Q: What is the target, and where does the binder sit?

A: The target is the alginate biosynthesis protein AlgA from Variovorax, possibly just one domain of it. The binder, a nanobody, covers an N-terminal loop, neighboring strands and a helical patch near the C-terminus.

Q: Here is the target: MKPGEALSLQYHHKRAEHWVVVQGTAIVQIGDVEHKTLPGEYRYIPLKEKHRLTNIGQDELVLIEVQCGSYLGEDDIVRLVDTYGRV

And the starting nanobody: QVQLVESGGGLVQPGGSLRLSCVASGFTFSDTYDNWFRQAPGKEREFVAGVFTDGPTTYYADSVKGRFTVSRDDAKNTVYLQMNSLKPEDTGVYYCKRFYLNYGYELWGQGTQVTVSS

Backbone model:
């Protein structure tokens, strides 16, 4: 993830996620709370919890994501702002 | 097709202010993260500020926090960068970037020169 990139605000019905930042500086939004996350730091994203990853640093952001749950398909994504520009 | 066009650059004295505009043409309503970057001569392009379309959420590089403000006017499909208390270190070409969150695409403007000099 390059500087000036982010994920859409999203949640999953059937999976939780574990994020470890390897390189760079992120803001990890979980629910209504933002967490500045540095290399080596860990965030747990519960099932059905809204979250967003944003690169706030000047370097490429690299993280490891582990998906855990009953269904890991890429179609298990609900984007909270997709009603206005989804193509 | 969407194009991004920056304007508002120029020569200004230290302590002065400028307001940059980035107008997007060929309107496409989408979930975006719009950014300002800058590049000084001989340096890498650096992130300055960003704003999401889904709300007033904004982020700033540490070097500009408290002096610069990024904003949007959705009716005009325009992103602004208000730059106050300008310093010679702020000199460079300022670029607007639109990042499409759902597709991982980005568009860049051509840049506008900002020069802070006595």
């Amino acid at each position: 993830m390059k500087p000036g990139e982010a994920l859409s605000l999203q949640y999953h019905h059937k999976r939780a996620e574990h994020w470890v930042v390897v390189q760079g500086t992120a803001i990890v939004q979980i629910g209504d709370v933002e967490h500045k996350t540095l290399p080596g730091e860990y965030r747990y994203i519960p099932l059905k919890e809204k979250h967003r990853l944003t690169n706030i640093g000047q370097d490429e952001l690299v993280l490891i994501e582990v998906q855990c749950g009953s269904y890991l398909g890429e179609d298990d994504i609900v984007r909270l702002v997709d009603t206005y520009g989804r193509v | 097709q969407v194009q991004l066009v920056e304007s508002g650059g120029g020569l200004v004295q230290p302590g002065g202010s400028l307001r940059l505009s980035c107008v997007a043409s060929g309107f496409t309503f989408s979930d975006t993260y719009d950014n300002w970057f800058r590049q000084a001569p001989g340096k890498e392009r650096e992130f300055v500020a960003g704003v999401f379309t889904d709300g007033p959420t904004t982020y700033y590089a540490d070097s500009v926090k408290g002096r610069f403000t990024v904003s949007r006017d959705d009716a005009k499909n325009t992103v602004y960068l208000q730059m106050n208390s300008l310093k010679p270190e702020d000199t460079g070409v300022y670029y607007c970037k639109r990042f499409y969150l759902n597709y991982g695409y980005e568009l860049w403007g051509q840049g506008t020169q900002v020069t802070v000099s006595s």

How should I read the results?

A: Every structure and binding outcome is a computed prediction, not a measurement. Numbering is sequential along each chain, with no antibody scheme. Each mutant is compared with the reference, the best design so far.

Q: What happens with Y33→I, Y59→L and L101→M, one in each CDR?

A: Predicted affinity is much lower. In the reference, Y33 rests on target G4, E5 and T54, Y59 hydrogen-bonds to target E34, and L101 meets target A6 and S8. The mutant has no reliable pose, so its contacts are unknown.

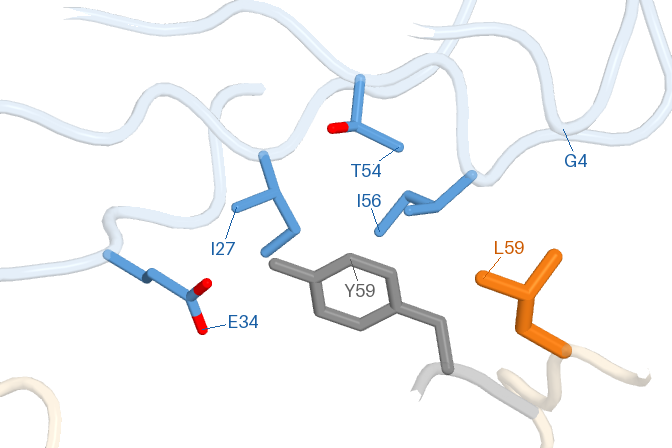
Y59→L near target I27, E34, T54 and I56, with the old side chain gray, the new orange and target residues blue. The close-ups each come from a single predicted structure, whose polar contacts are dashed; a bond that most other predictions lack is treated as absent in the text.

Q: And F52→W and T57→V in CDR2, with F99→L in CDR3?

A: These are predicted to be very harmful. Binder F52 sits against target A6, R52 and T54, F99 touches target E5, and T57 makes only glancing contact. Tryptophan may be too bulky, but no dependable pose confirms that.

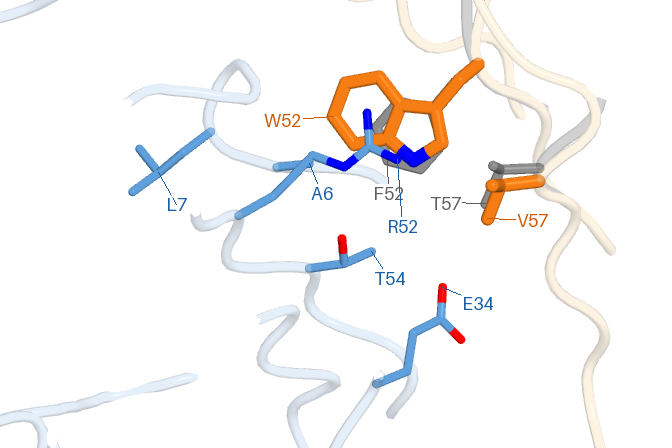
F52→W and T57→V overlaid on the reference pose, near target A6, E34, R52 and T54.

Q: What about F29→L in CDR1, with L101→I?

A: The pair is predicted to be strongly deleterious. Binder F29 only grazes target Y84 and G85, while L101 lies along the target's N-terminal loop. These contacts don't explain so large a loss, and the mutant's placement is uncertain.

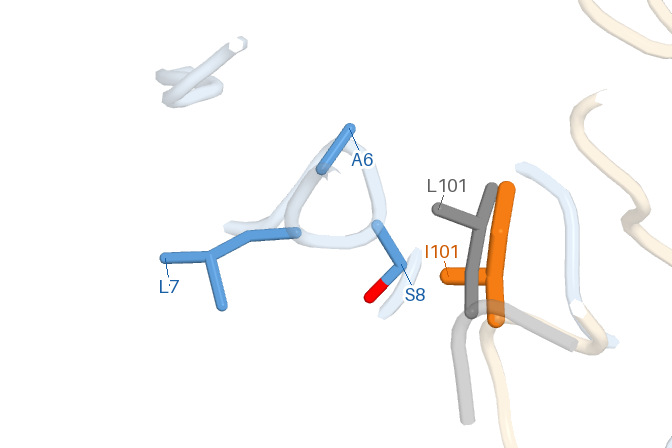
L101→I overlaid on the reference pose, beside target A6, L7 and S8.

Q: How does F29→Y fare with Y59→L?

A: It is predicted to be neutral, so the reference stays. Binder L59 still touches target I27, E34 and T54, but loses I56 and the hydrogen bond. New contacts may compensate, including a salt bridge from binder D62 to target K36. Y59→L alone therefore seems unlikely to explain the first mutant.

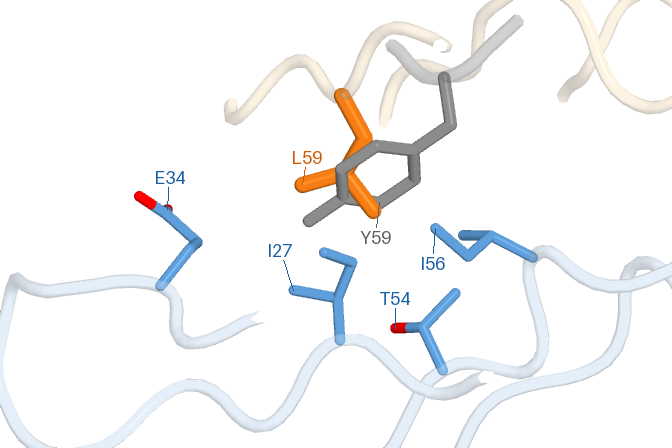
Y59→L among target I27, E34, T54 and I56.

Q: What of D31→N in CDR1, with K97→E and F99→Q in CDR3?

A: Predicted affinity is far lower, with no trustworthy pose. Binder D31 and F99 normally touch target V81 and E5 respectively, and K97 hydrogen-bonds to the backbone of target P3 and G4. Glutamate cannot donate those bonds and may repel target E5, though that edit isn't isolated.

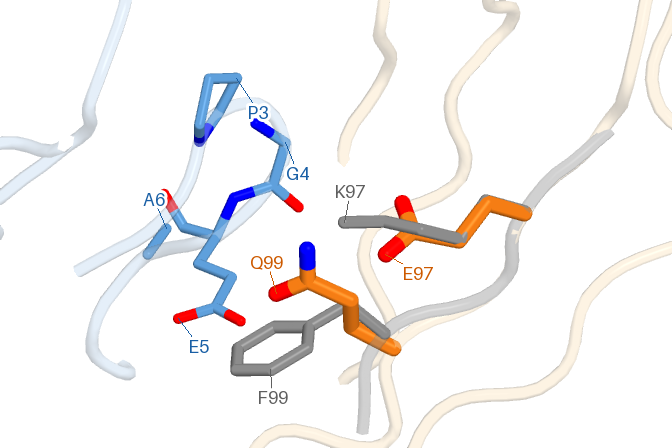
F99→Q and K97→E overlaid on the reference pose, by target P3, G4, E5 and A6.

Q: Suppose S30→D in CDR1 joins F52→W and D54→Q in CDR2?

A: That is predicted to be harmful, and the pose is unresolved. Binder S30 has no lasting contact, but D54 forms a salt bridge with target R52, which neutral glutamine cannot. The larger ring at binder position 52 is another suspect.

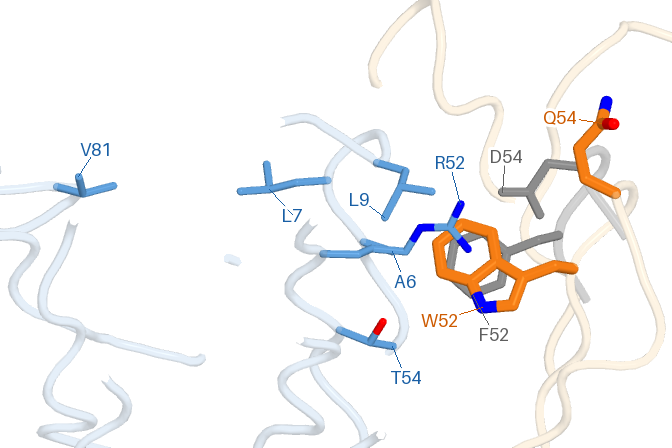
F52→W and D54→Q near target A6, R52, T54 and V81.

Q: And D54→Y and T57→V, with Y103→R in CDR3?

A: The combination is predicted to be highly deleterious. Binder Y103 has no stable partner, while tyrosine at 54 replaces a small acid with a large ring near target R52 and V81. Crowding is possible, but there is no credible pose to check.

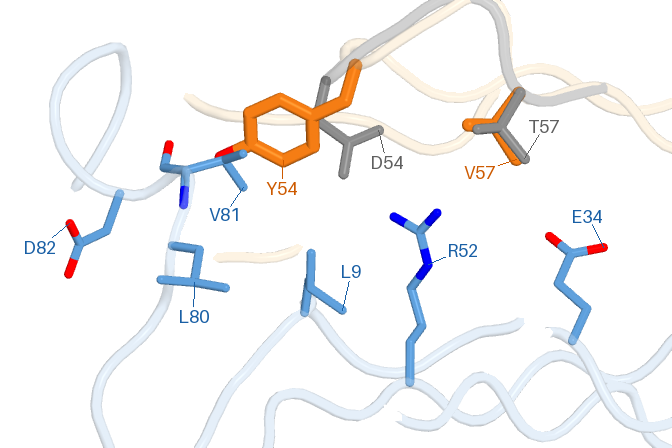
D54→Y and T57→V overlaid on the reference pose, near target E34, R52 and V81.

Q: What do F29→M, F52→W and Y103→W do?

A: Predicted affinity is lower, and the binder's placement is unclear. Of the three original residues, only F52 makes substantial contact. All three mutants with F52→W lose ground, suggesting a poor fit against target A6, R52 and T54, although it never appears alone.

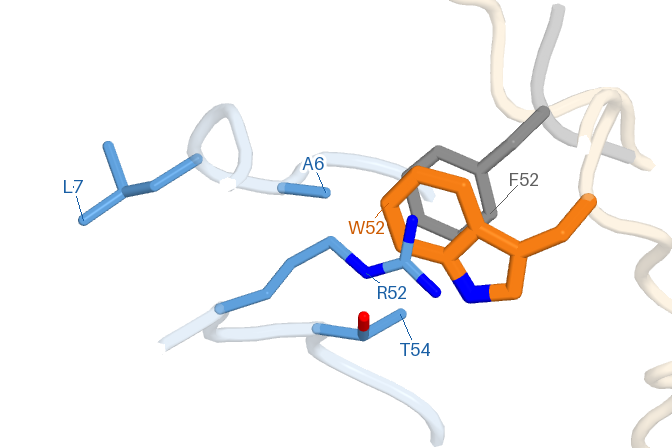
F52→W beside target A6, L7, R52 and T54.

Q: How about F52→Q with K97→W?

A: Together they are predicted to be severely harmful. Glutamine gives up a hydrophobic ring, and tryptophan removes the amine that bonds to the target backbone. Either could matter, and no convincing pose emerges.

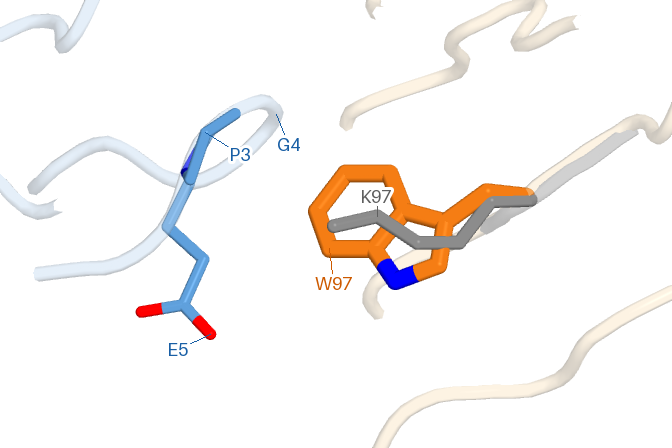
K97→W overlaid on the reference pose, by target P3, G4 and E5.

Q: And F29→I and N35→I in CDR1, with Y103→G?

A: Predicted affinity is sharply lower, without a settled pose. Binder N35 hydrogen-bonds to the backbone of target G4, which isoleucine's side chain cannot do. Glycine might also loosen CDR3.

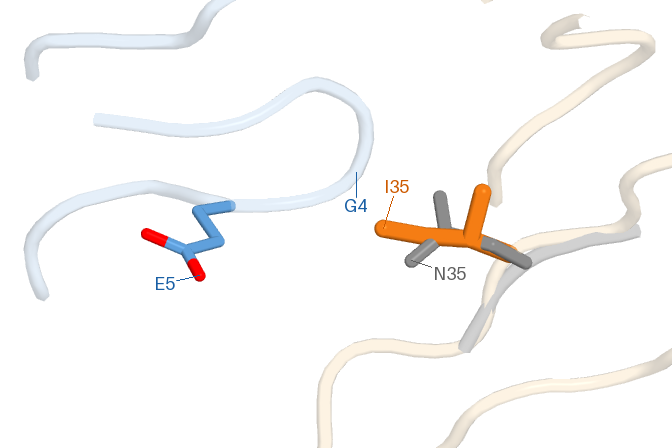
N35→I overlaid on the reference pose, next to target G4 and E5.

Q: What does L101→T do in CDR3?

A: It is predicted to be beneficial, and this mutant becomes the reference. Threonine keeps the contacts with target A6 and S8 and adds L7, while binder F99 gains target A6. A smaller, polar side chain may nestle closer to this loop.

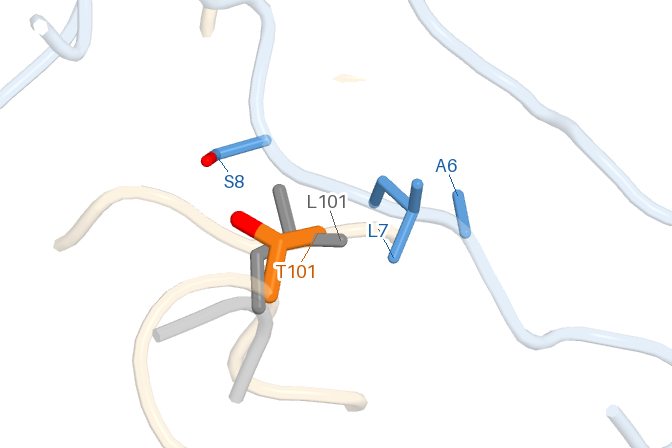
L101→T alongside target A6, L7 and S8.

Q: What about Y33→F in CDR1 and T57→R in CDR2?

A: Predicted affinity is higher, and both carry forward. Without the hydroxyl, binder F33 keeps target G4, E5 and T54 and trades A6 for hydrophobic I56. The longer R57 forms a salt bridge with target E34 and a hydrogen bond to the backbone of target D32. These gains plausibly outweigh its proximity to positive target R52, and binder Y59's loss of target I27 and T54.

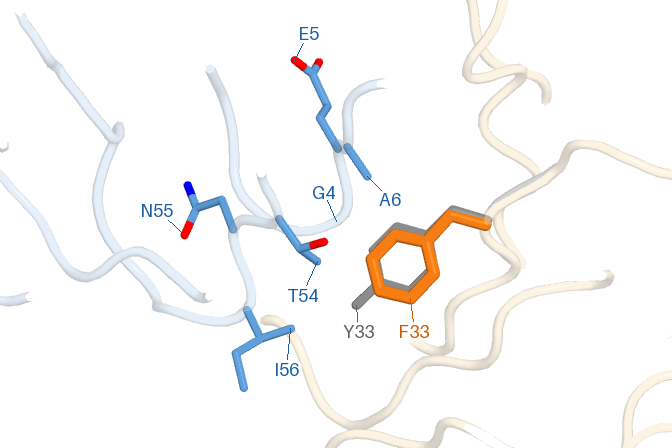
Y33→F near target G4, E5, A6, T54 and I56.

Q: How do F52→I, F99→H and Y103→T fare?

A: They are predicted to be harmless but bring no gain, so none is kept. Binder I52 retains target R52 but loses A6 and T54, and T103 gives up a faint contact with target T83. Binder H99 adds a hydrogen bond to the backbone of target A6, and D31 pairs with target R52. Gains and losses may cancel.

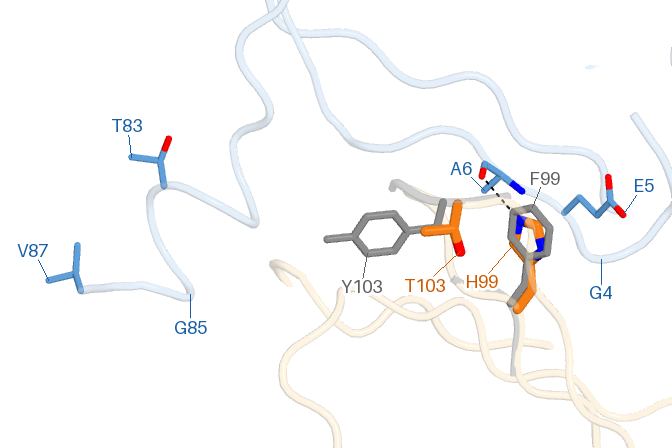
F99→H and Y103→T with target E5, A6 and T83.

Q: And F33→L, R57→Y and Y103→W?

A: This set is predicted to be deleterious. Binder L33 no longer reaches target T54 or I56, Y57 cannot keep the salt bridge to target E34, and W103 finds no steady partner. Binder F37, F47 and K97 also lose interactions with target G4, hinting at a looser hold on that loop.

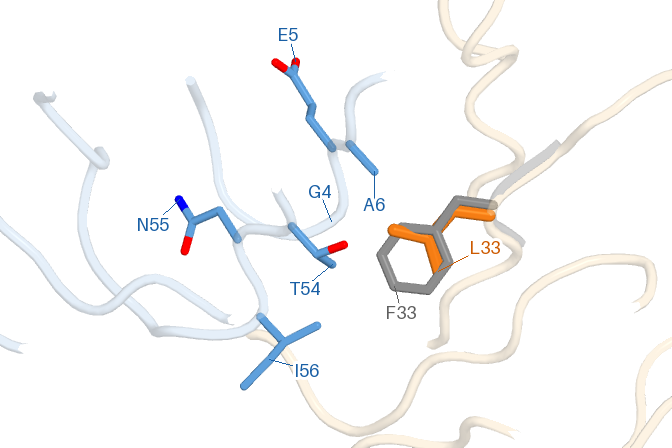
F33→L near target G4, E5, T54 and I56.

Q: What of D54→L in CDR2, with N102→I and E106→D in CDR3?

A: These are predicted to be helpful, and all enter the reference. Binder L54 gives up the salt bridge to target R52 but lies against V81 and Y84. Binder I102 swaps a hydrogen bond to target R79 for packing against R79 and V81. Binder D106 remains near like-charged target E5. The helical patch seems to suit aliphatic side chains, though no edit is isolated.

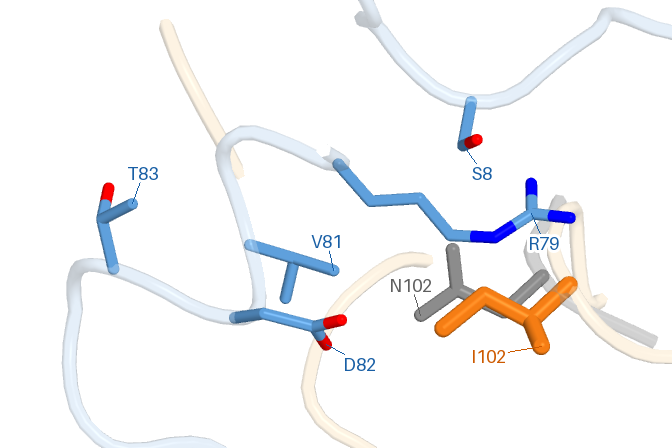
N102→I beside target S8, R79 and V81.

Q: What happens with S30→G in CDR1?

A: Predicted affinity is about the same, and the reference stands. Serine and glycine both merely brush target V81, so this side chain probably contributes little.

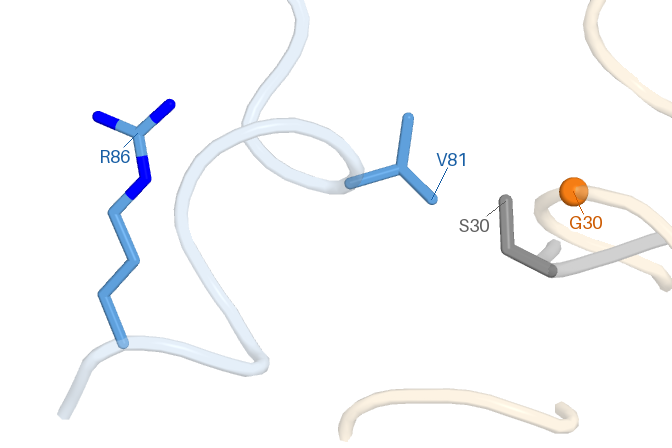
S30→G near target V81 and R86.

Q: How about Y59→H with T101→R?

A: Predicted affinity is much lower. Binder Y59 hydrogen-bonds to target E34 and touches I56, while T101 fits against target A6, L7 and S8. Arginine may be too long there, but without a reliable pose, histidine's share is unclear.

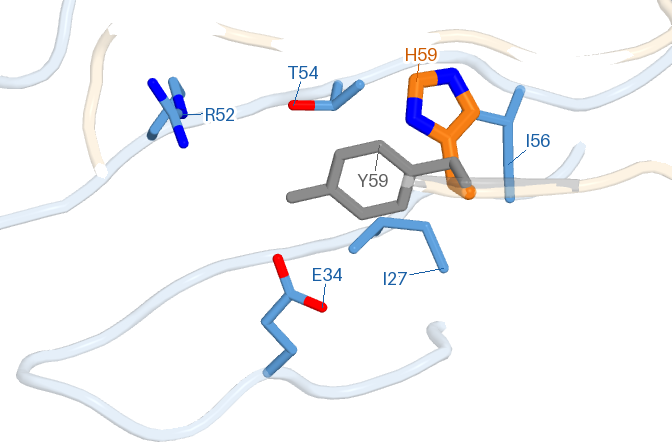
Y59→H overlaid on the reference pose, near target I27, E34 and I56.

Q: And T32→Y in CDR1, with F99→H and Y100→D in CDR3?

A: The three are predicted to be beneficial and are kept. Binder H99 preserves packing against target E5 and A6, and its polar ring adds a hydrogen bond to the A6 backbone. Binder D31 gains a salt bridge with target R52 and a bond to the backbone of target L9, although I102 loses target V81. Neither Y32 nor D100 holds a steady contact, so any contribution from them is probably indirect.

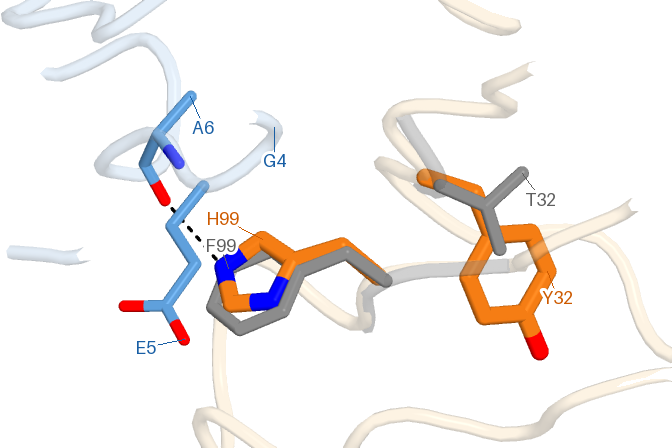
F99→H and T32→Y with target G4, E5 and A6.

Q: Which design is best overall?

A: The one carrying T32→Y, Y33→F, D54→L, T57→R, F99→H, Y100→D, L101→T, N102→I and E106→D. Its predicted affinity is far higher than the starting design's, and its interface is confidently modeled.

Its sequence is: QVQLVESGGGLVQPGGSLRLSCVASGFTFSDYFDNWFRQAPGKEREFVAGVFTLGPRTYYADSVKGRFTVSRDDAKNTVYLQMNSLKPEDTGVYYCKRHDTIYGYDLWGQGTQVTVSS

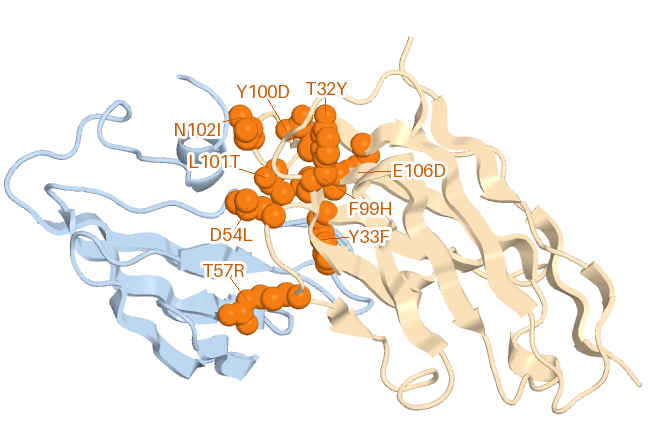
The final complex, with the target pale blue, the binder pale orange and side chains that differ from the start as orange spheres.

Q: What does this target want from a binder?

A: Along the target's N-terminal loop, the predictions favor close packing and hydrogen bonds to the backbone. Binder K97 and H99 bond through their side chains, while compact T101, the only gain isolated to one edit, pairs backbone to backbone with target S8. Binder N35 and framework F37 and F47 surround target G4.

Over the strands, they favor aromatic rings at binder 33, 52 and 59, though I52 and L59 are tolerated alongside other edits. Complementary charges flank these rings, with binder R57 facing target E34 and binder D31 facing target R52. Around the helical patch, they favor aliphatic residues at binder 54 and 102.

They argue against tryptophan at binder 52, aliphatic residues at 33, arginine at 101, and replacing K97 or N35. Each of those warnings is inferred from mutants with several edits.